# Editing a nanobody against Piso0_001885

The target is the Piso0_001885 protein from Pichia sorbitophila.

Target sequence: MTVTSSFINDTKNETIIERRINDFGKKDLDQLRELFLEYSKELGIDLSFQGFQEECDNILSKYSPAVGGDAILLYDCAEAAGCVALRKIDHDTCEMKRLYVRNKFRSKKFGFQLASSIIKIAKELGYKSLKLDTLSSMTSAVRLYKSLGFCATDPYIYNPIETAEFYKLKL

Starting nanobody, numbered sequentially rather than by an antibody scheme: DVQLQASGGGSVQAGGSLRLSCVASQNISDFLQVGWYRQVPGSQRERVALILEKFIYYAGSVEGRFTISRDNAKNSIYLQMNNLKPEDSAVYYCRAQDDDDYWGQGTQVTVSS

In silico complex, binder last:
Amino acid sequence: MTVTSSFINDTKNETIIERRINDFGKKDLDQLRELFLEYSKELGIDLSFQGFQEECDNILSKYSPAVGGDAILLYDCAEAAGCVALRKIDHDTCEMKRLYVRNKFRSKKFGFQLASSIIKIAKELGYKSLKLDTLSSMTSAVRLYKSLGFCATDPYIYNPIETAEFYKLKL
Amino acid sequence: DVQLQASGGGSVQAGGSLRLSCVASQNISDFLQVGWYRQVPGSQRERVALILEKFIYYAGSVEGRFTISRDNAKNSIYLQMNNLKPEDSAVYYCRAQDDDDYWGQGTQVTVSS
Repeated sequence: MTVTSSFINDTKNETIIERRINDFGKKDLDQLRELFLEYSKELGIDLSFQGFQEECDNILSKYSPAVGGDAILLYDCAEAAGCVALRKIDHDTCEMKRLYVRNKFRSKKFGFQLASSIIKIAKELGYKSLKLDTLSSMTSAVRLYKSLGFCATDPYIYNPIETAEFYKLKL
Repeated sequence: DVQLQASGGGSVQAGGSLRLSCVASQNISDFLQVGWYRQVPGSQRERVALILEKFIYYAGSVEGRFTISRDNAKNSIYLQMNNLKPEDSAVYYCRAQDDDDYWGQGTQVTVSS
């Protein structure tokens, strides 16, 4: 029997576990979809220009290993805390998407942990560049990306939002 | 609980073929993913082939040589391995996953040069 990063319980131990999409069960896939919907609601912006509804209906079409993608679901003591996804743009370039940490779990550096993990996956998959778009108003996210070595770059994807900003990390 | 019984391993010369079978004790047709993994002593278990819903993945080292399939009527998962190489030698494990994760006991594949 293969176990995820296993945890040994004494009465006060906490376990933080990342699960990749290639190890998901149905509950994990449903949980990831729920976090994507929460991300969209919290963002407060109509994401239809990205095909968001179709993405949520068919997560594996963008984020499965078969199409060059990946995703991570982070659990804190068996409760889903956050997620991040990776999609292929072309042979050398991928995109970080849907980095989200539930409000209850903020201040635990899970955003940094998730972003760091997906960067490792992007390197593992052989990509040479990792890109993202964000909004200038998302000051905590921008600060996080800069701390991870992302630099501003030219727009690489259609984004009609005036304050959209684009970042790139060489892998 | 689902029990997976793997079979079909053995010794072959390089360039040869083997077909691995994995029989489940109950219906697994609705499981999110089924697959084959392999492990060489001292290494991490490596994903070889995966059916994830309608999407099929192969490790780059086996693509074009190995084919994963399943027969839902027989609750079985197969791995056809053609043009075998010495580096394909390993214990091969089948896996079926839904909300719980089930592994077969493994079957040894040994490819001699």

All structures and binding changes described here are computational predictions, not measurements.

## Leu32Ile

Leu32Ile, in the binder's CDR1, is predicted to bind far worse than the starting design, which remains the parent. Leucine rests against target Phe24, Gly25 and Lys26, whereas the variant has no reliably modelled binding position. Both side chains are equally large, so shape is the likely problem.

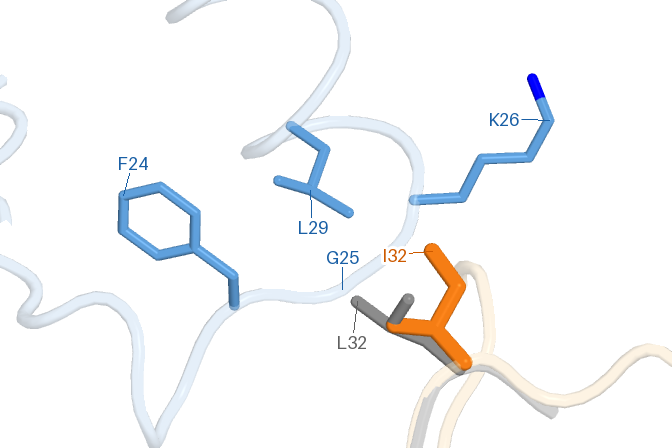
Leu32Ile near target Phe24, Gly25, Lys26 and Leu29, with the old side chain gray, the new one orange and target residues blue. Throughout, dashed lines are the polar contacts of just the one model drawn; the text follows the consensus of the predictions, so the two can differ.

## Ile56Thr and Tyr57Phe

Together, the CDR2 edits Ile56Thr and Tyr57Phe underperform in silico. In the parent, Ile56 only grazes target Ala66, and Tyr57 lies against target Pro65. The variant cannot be placed with confidence, and the loss could come from the smaller, polar threonine, the missing tyrosine hydroxyl, or both.

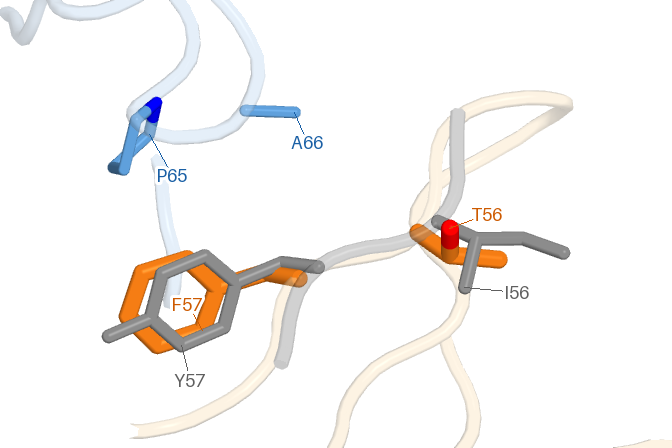
Ile56Thr and Tyr57Phe beside target Pro65 and Ala66.

## Leu52Gly

Predicted binding is greatly reduced by Leu52Gly in CDR2. The parent's leucine makes a hydrophobic contact with target Leu60, while the variant's placement is uncertain. Glycine has no side chain to supply that packing and may also loosen the loop.

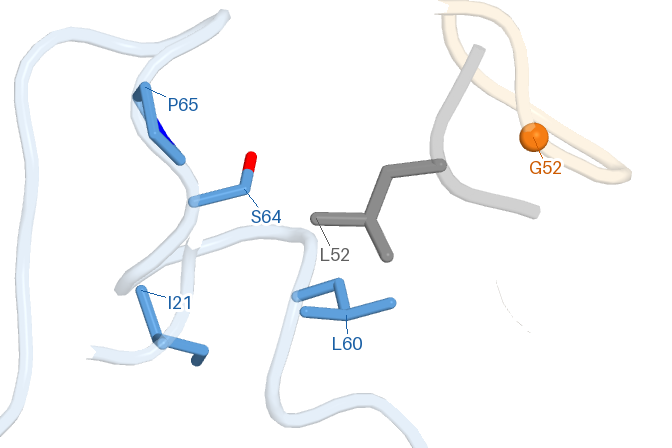
Leu52Gly overlaid on the parent's pose, near target Ile21, Leu60, Ser64 and Pro65.

## Phe55Arg

Phe55Arg, also in CDR2, ranks far worse than the parent. The phenyl ring covers target Leu60, Ser61 and Ala66, and no dependable complex emerges with arginine. A flexible, charged side chain probably suits this uncharged patch poorly.

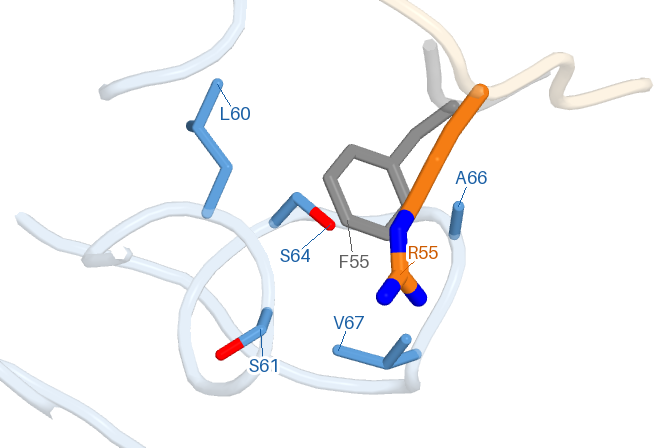
Phe55Arg overlaid on the parent's pose, near target Leu60, Ser61, Ala66 and Val67.

## Gln33Asn

Gln33Asn in CDR1 has a large positive predicted effect, and this design becomes the parent. Both amides hydrogen-bond to the backbone of target Asn22 and Phe24, but asparagine is one methylene shorter.

Elsewhere, binder Leu32 gains contact with target Leu29, and binder Gln97 with target Gly25. Hydrogen bonds from the binder's Asp30 backbone to target Lys26, and from binder Asp99 to the target's Lys27 backbone, are lost. The shorter amide may let the loops settle into a better overall fit that outweighs those losses.

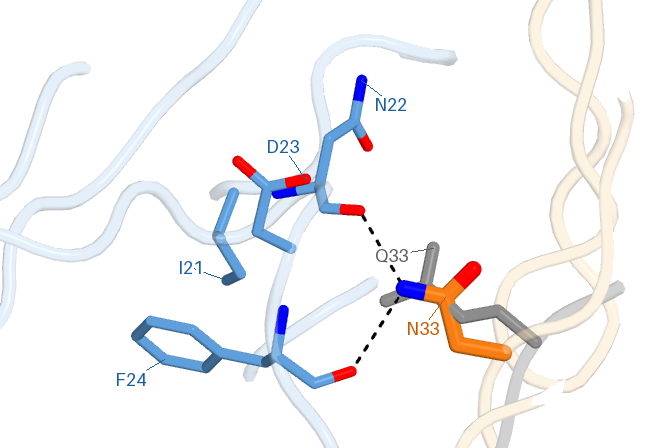
Gln33Asn beside target Ile21, Asn22, Asp23 and Phe24.

## Asn33Ile

Asn33Ile underperforms the new parent by a wide margin in silico. Isoleucine's side chain cannot replace the hydrogen bonds to the backbone of target Asn22 and Phe24, and the modelled complex becomes unreliable. Together with the previous step, this suggests that the position needs polarity as well as a short reach.

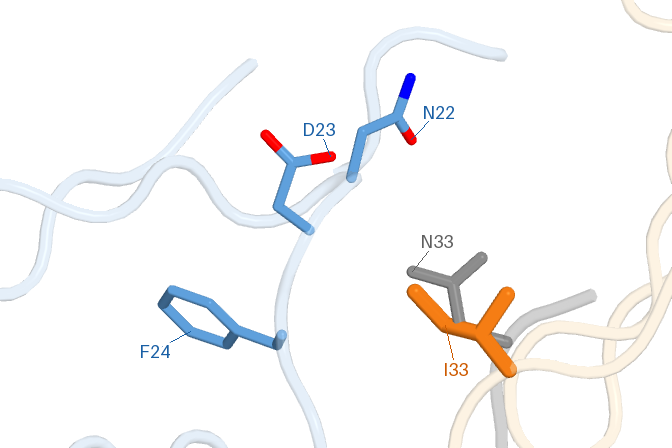
Asn33Ile next to target Asn22, Asp23 and Phe24.

## Phe55Tyr

Phe55Tyr leaves predicted binding essentially unchanged, so the parent keeps phenylalanine. Either ring sits against target Leu60, Ser61 and Val67. The added hydroxyl appears to be accommodated without finding a new partner.

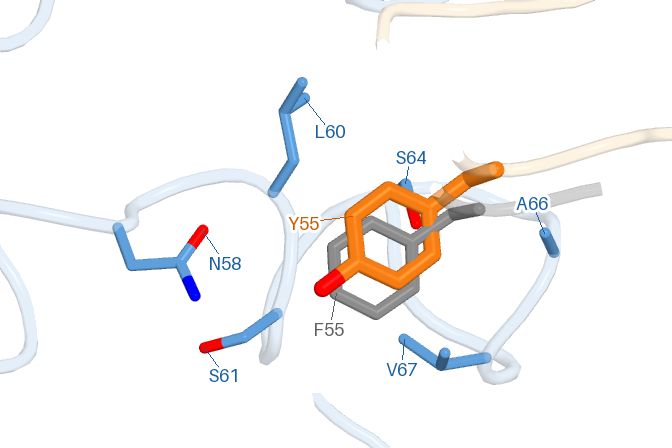
Phe55Tyr among target Leu60, Ser61, Ser64 and Val67.

## Leu52Tyr

With Leu52Tyr, the nanobody is predicted to bind far worse. Leucine touches target Ile21 and Leu60 in this parent, while tyrosine yields no trustworthy arrangement. Its larger, polar-tipped ring may not fit there. Since glycine also fares poorly, the site seems to favor a medium-sized hydrophobic residue.

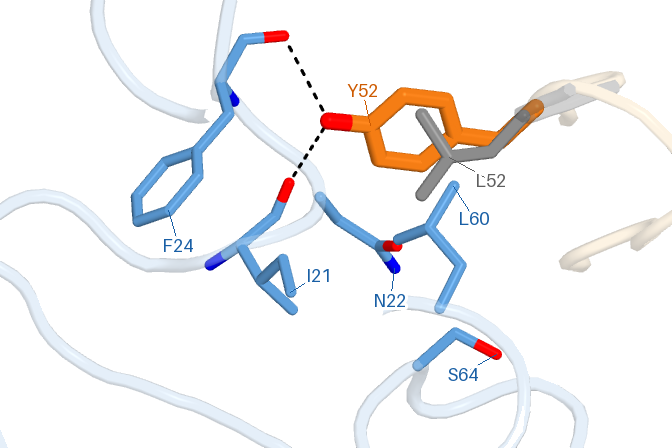
Leu52Tyr near target Ile21, Asn22, Phe24 and Leu60.

## Phe55Leu

Phe55Leu ranks about level with the parent and is not carried forward. Leucine keeps the contacts with target Leu60 and Ser61 but loses Val67, while binder Leu32 picks up target Leu60. An aromatic ring therefore looks optional at position 55, provided some nonpolar bulk remains.

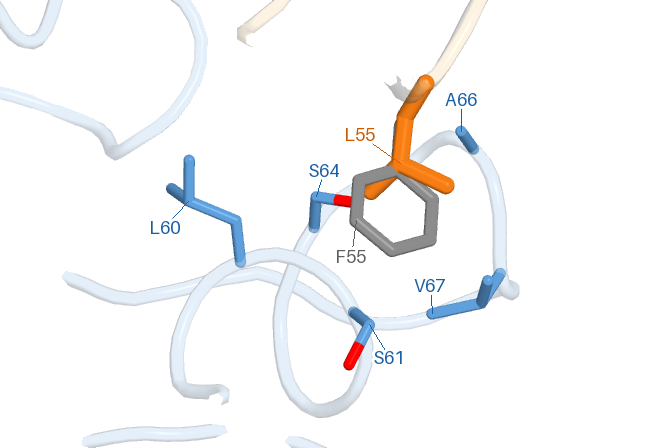
Phe55Leu beside target Leu60, Ser61, Ala66 and Val67.

## Leu32Val

The predicted effect of Leu32Val is neutral, and leucine stays. Valine still meets target Gly25 but trades Leu29 for Lys26. Binder Glu53 now reaches target Leu29, perhaps compensating, and binder Gln97 loses target Gly25. Valine branches at the same carbon as isoleucine, so branching alone cannot explain the Leu32Ile result, which also comes from a different parent.

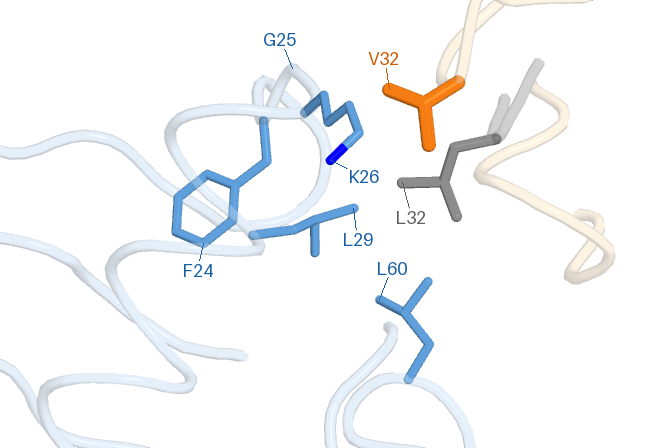
Leu32Val near target Gly25, Lys26, Leu29 and Leu60.

## Leu52Ile

Leu52Ile is predicted to bind worse than the parent. Isoleucine retains target Leu60 but contacts polar Asn22 in place of nonpolar Ile21. Binder Arg47, in the framework, also comes close to the like-charged target Arg20. Poorer hydrophobic matching and charge repulsion could each contribute.

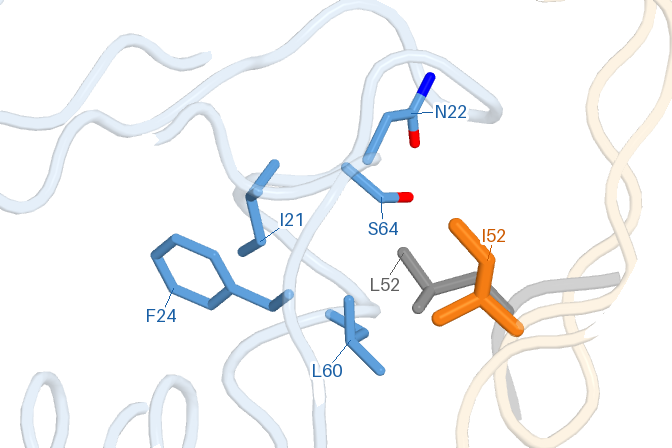
Leu52Ile beside target Ile21, Asn22, Phe24 and Leu60.

## Leu32Tyr and Arg95Tyr

Combining Leu32Tyr with the CDR3 edit Arg95Tyr has a strongly negative predicted effect. In the parent, Leu32 lies against target Gly25 and Leu29, and binder Arg95 forms a salt bridge with target Asp23 despite sitting near target Arg19. How the variant would dock is unclear. Crowding at position 32 and loss of the salt bridge are both plausible causes, and this step cannot separate them.

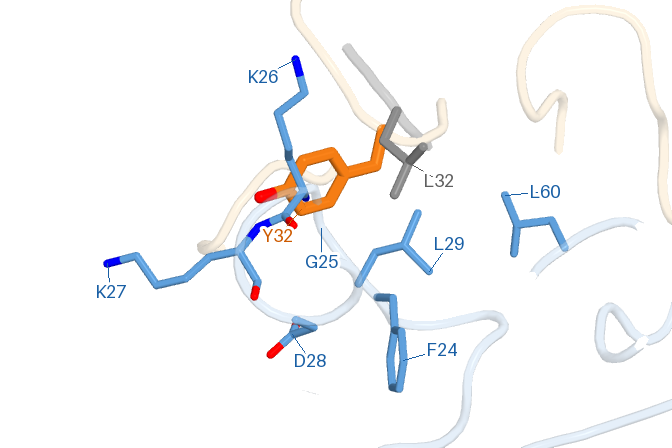
Leu32Tyr overlaid on the parent's pose, near target Phe24, Gly25, Lys26 and Leu29.

## Tyr57Trp

Tyr57Trp outperforms the parent in silico and is carried forward alongside Asn33. Tyrosine contacts target Pro65, whereas tryptophan spreads across Asn22, Pro65 and Ala66. Aromatic faces pack well against proline, and the broader indole probably buries more surface. The gain comes even though binder Arg47 approaches target Arg20 and binder Gln97 loses target Gly25.

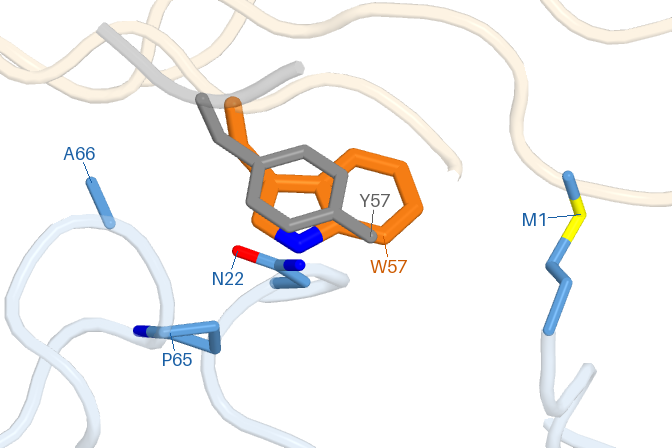
Tyr57Trp beside target Asn22, Pro65 and Ala66.

## Asp98Gly

Predicted binding is about the same after Asp98Gly in CDR3, so the parent is retained. Glycine gives up aspartate's packing against target Lys26 but preserves the backbone-to-backbone hydrogen bond with it. The side chain thus seems to add little here.

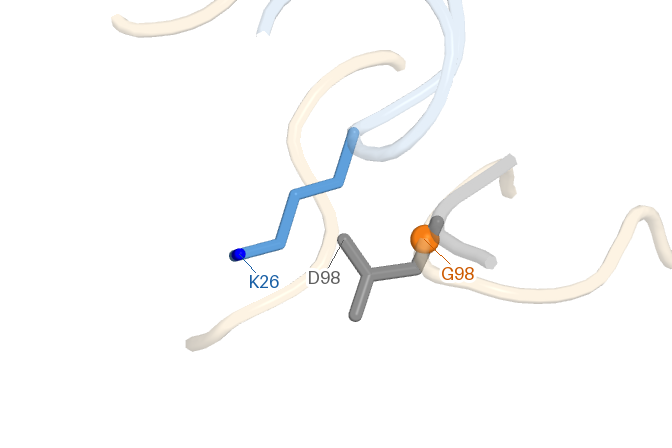
Asp98Gly next to target Lys26.

## Leu32Asn

Leu32Asn ranks far worse in silico. Leucine nestles against target Gly25, Lys26 and Leu29 in this parent, and the variant finds no convincing binding position. Asparagine is roughly similar in shape but polar, which suggests that hydrophobic character matters at this site.

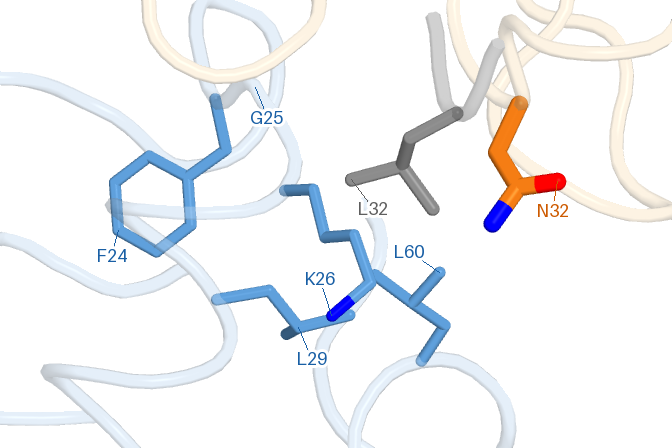
Leu32Asn overlaid on the parent's pose, near target Gly25, Lys26, Leu29 and Leu60.

## Leu50Phe and Glu53Ile

The CDR2 pair Leu50Phe and Glu53Ile sharply reduces predicted binding. The parent's Leu50 touches target Asn22, and its Glu53 touches target Leu60. The variant's geometry is too uncertain to supply new contacts. The bulkier ring might crowd the interface, or the loss of glutamate might disturb the loop, but neither edit is tested alone.

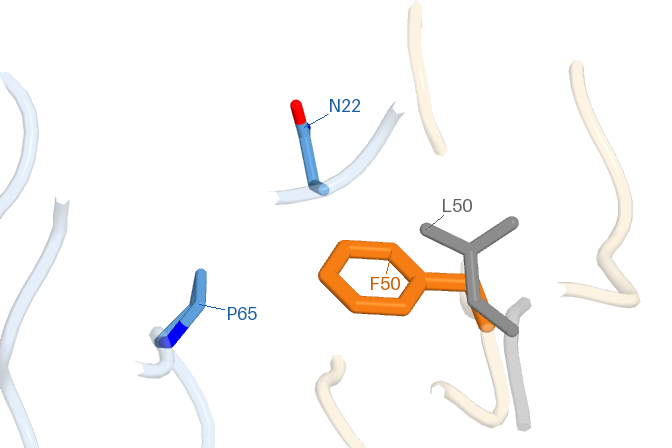
Leu50Phe near target Asn22 and Pro65.

## Phe55Tyr and Asp99Gln

Predicted binding is improved by Phe55Tyr together with Asp99Gln in CDR3, and both edits are kept. Binder Tyr55 adds target Ser64 to the existing contacts with Leu60, Ser61 and Val67. Binder Gln99 lies along target Lys26 and Lys27, where aspartate meets only Lys27, while binder Leu32 loses target Lys26.

Wider packing may explain the gain. Phe55Tyr alone is neutral in an earlier parent lacking Trp57, but Asp99Gln is never isolated, so the credit belongs to the pair.

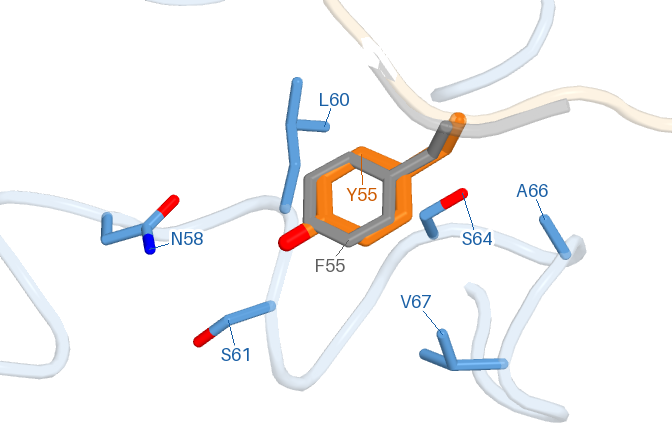
Phe55Tyr beside target Leu60, Ser61, Ser64 and Val67.

## The design with Gln33Asn, Phe55Tyr, Tyr57Trp and Asp99Gln

The best design overall carries these four edits and is predicted to bind far better than the starting nanobody. Its interface is modelled with confidence.

Final sequence: DVQLQASGGGSVQAGGSLRLSCVASQNISDFLNVGWYRQVPGSQRERVALILEKYIWYAGSVEGRFTISRDNAKNSIYLQMNNLKPEDSAVYYCRAQDQDDYWGQGTQVTVSS

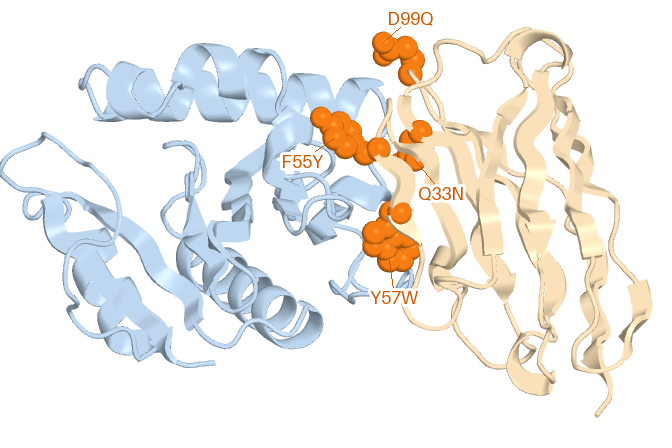
The whole final complex, with the target pale blue, the binder pale orange and side chains that differ from the start as orange spheres.

## What this target wants from a binder

The predictions favor a binder that hydrogen-bonds to the target backbone between Asn22 and Lys26. Binder position 33 does best with a short amide, asparagine ranking well above glutamine or isoleucine. Binder Gln97 and the backbone of residue 98 extend this network. In the final model, target Asp23 also receives salt bridges from binder Arg47 and Arg95 and a hydrogen bond from binder Tyr37, though no step isolates their value.

Around this polar center, the predictions favor closely fitted nonpolar packing. Binder position 32, over target Gly25 and Leu29, suits leucine and tolerates valine. Position 52, against target Leu60, prefers leucine to every alternative tried. Position 55, by target Leu60 and Ser61, accepts phenylalanine, tyrosine or leucine, and its tyrosine is favored in combination with binder Gln99. Position 57 benefits from tryptophan's broad ring over target Pro65 and Ala66.

On the binder, the predictions argue against isoleucine or asparagine at 32, isoleucine at 33, shrinking, enlarging or rebranching Leu52, and arginine at 55. They also disfavor Ile56Thr with Tyr57Phe, Leu32Tyr with Arg95Tyr, and Leu50Phe with Glu53Ile, each judged only as a pair.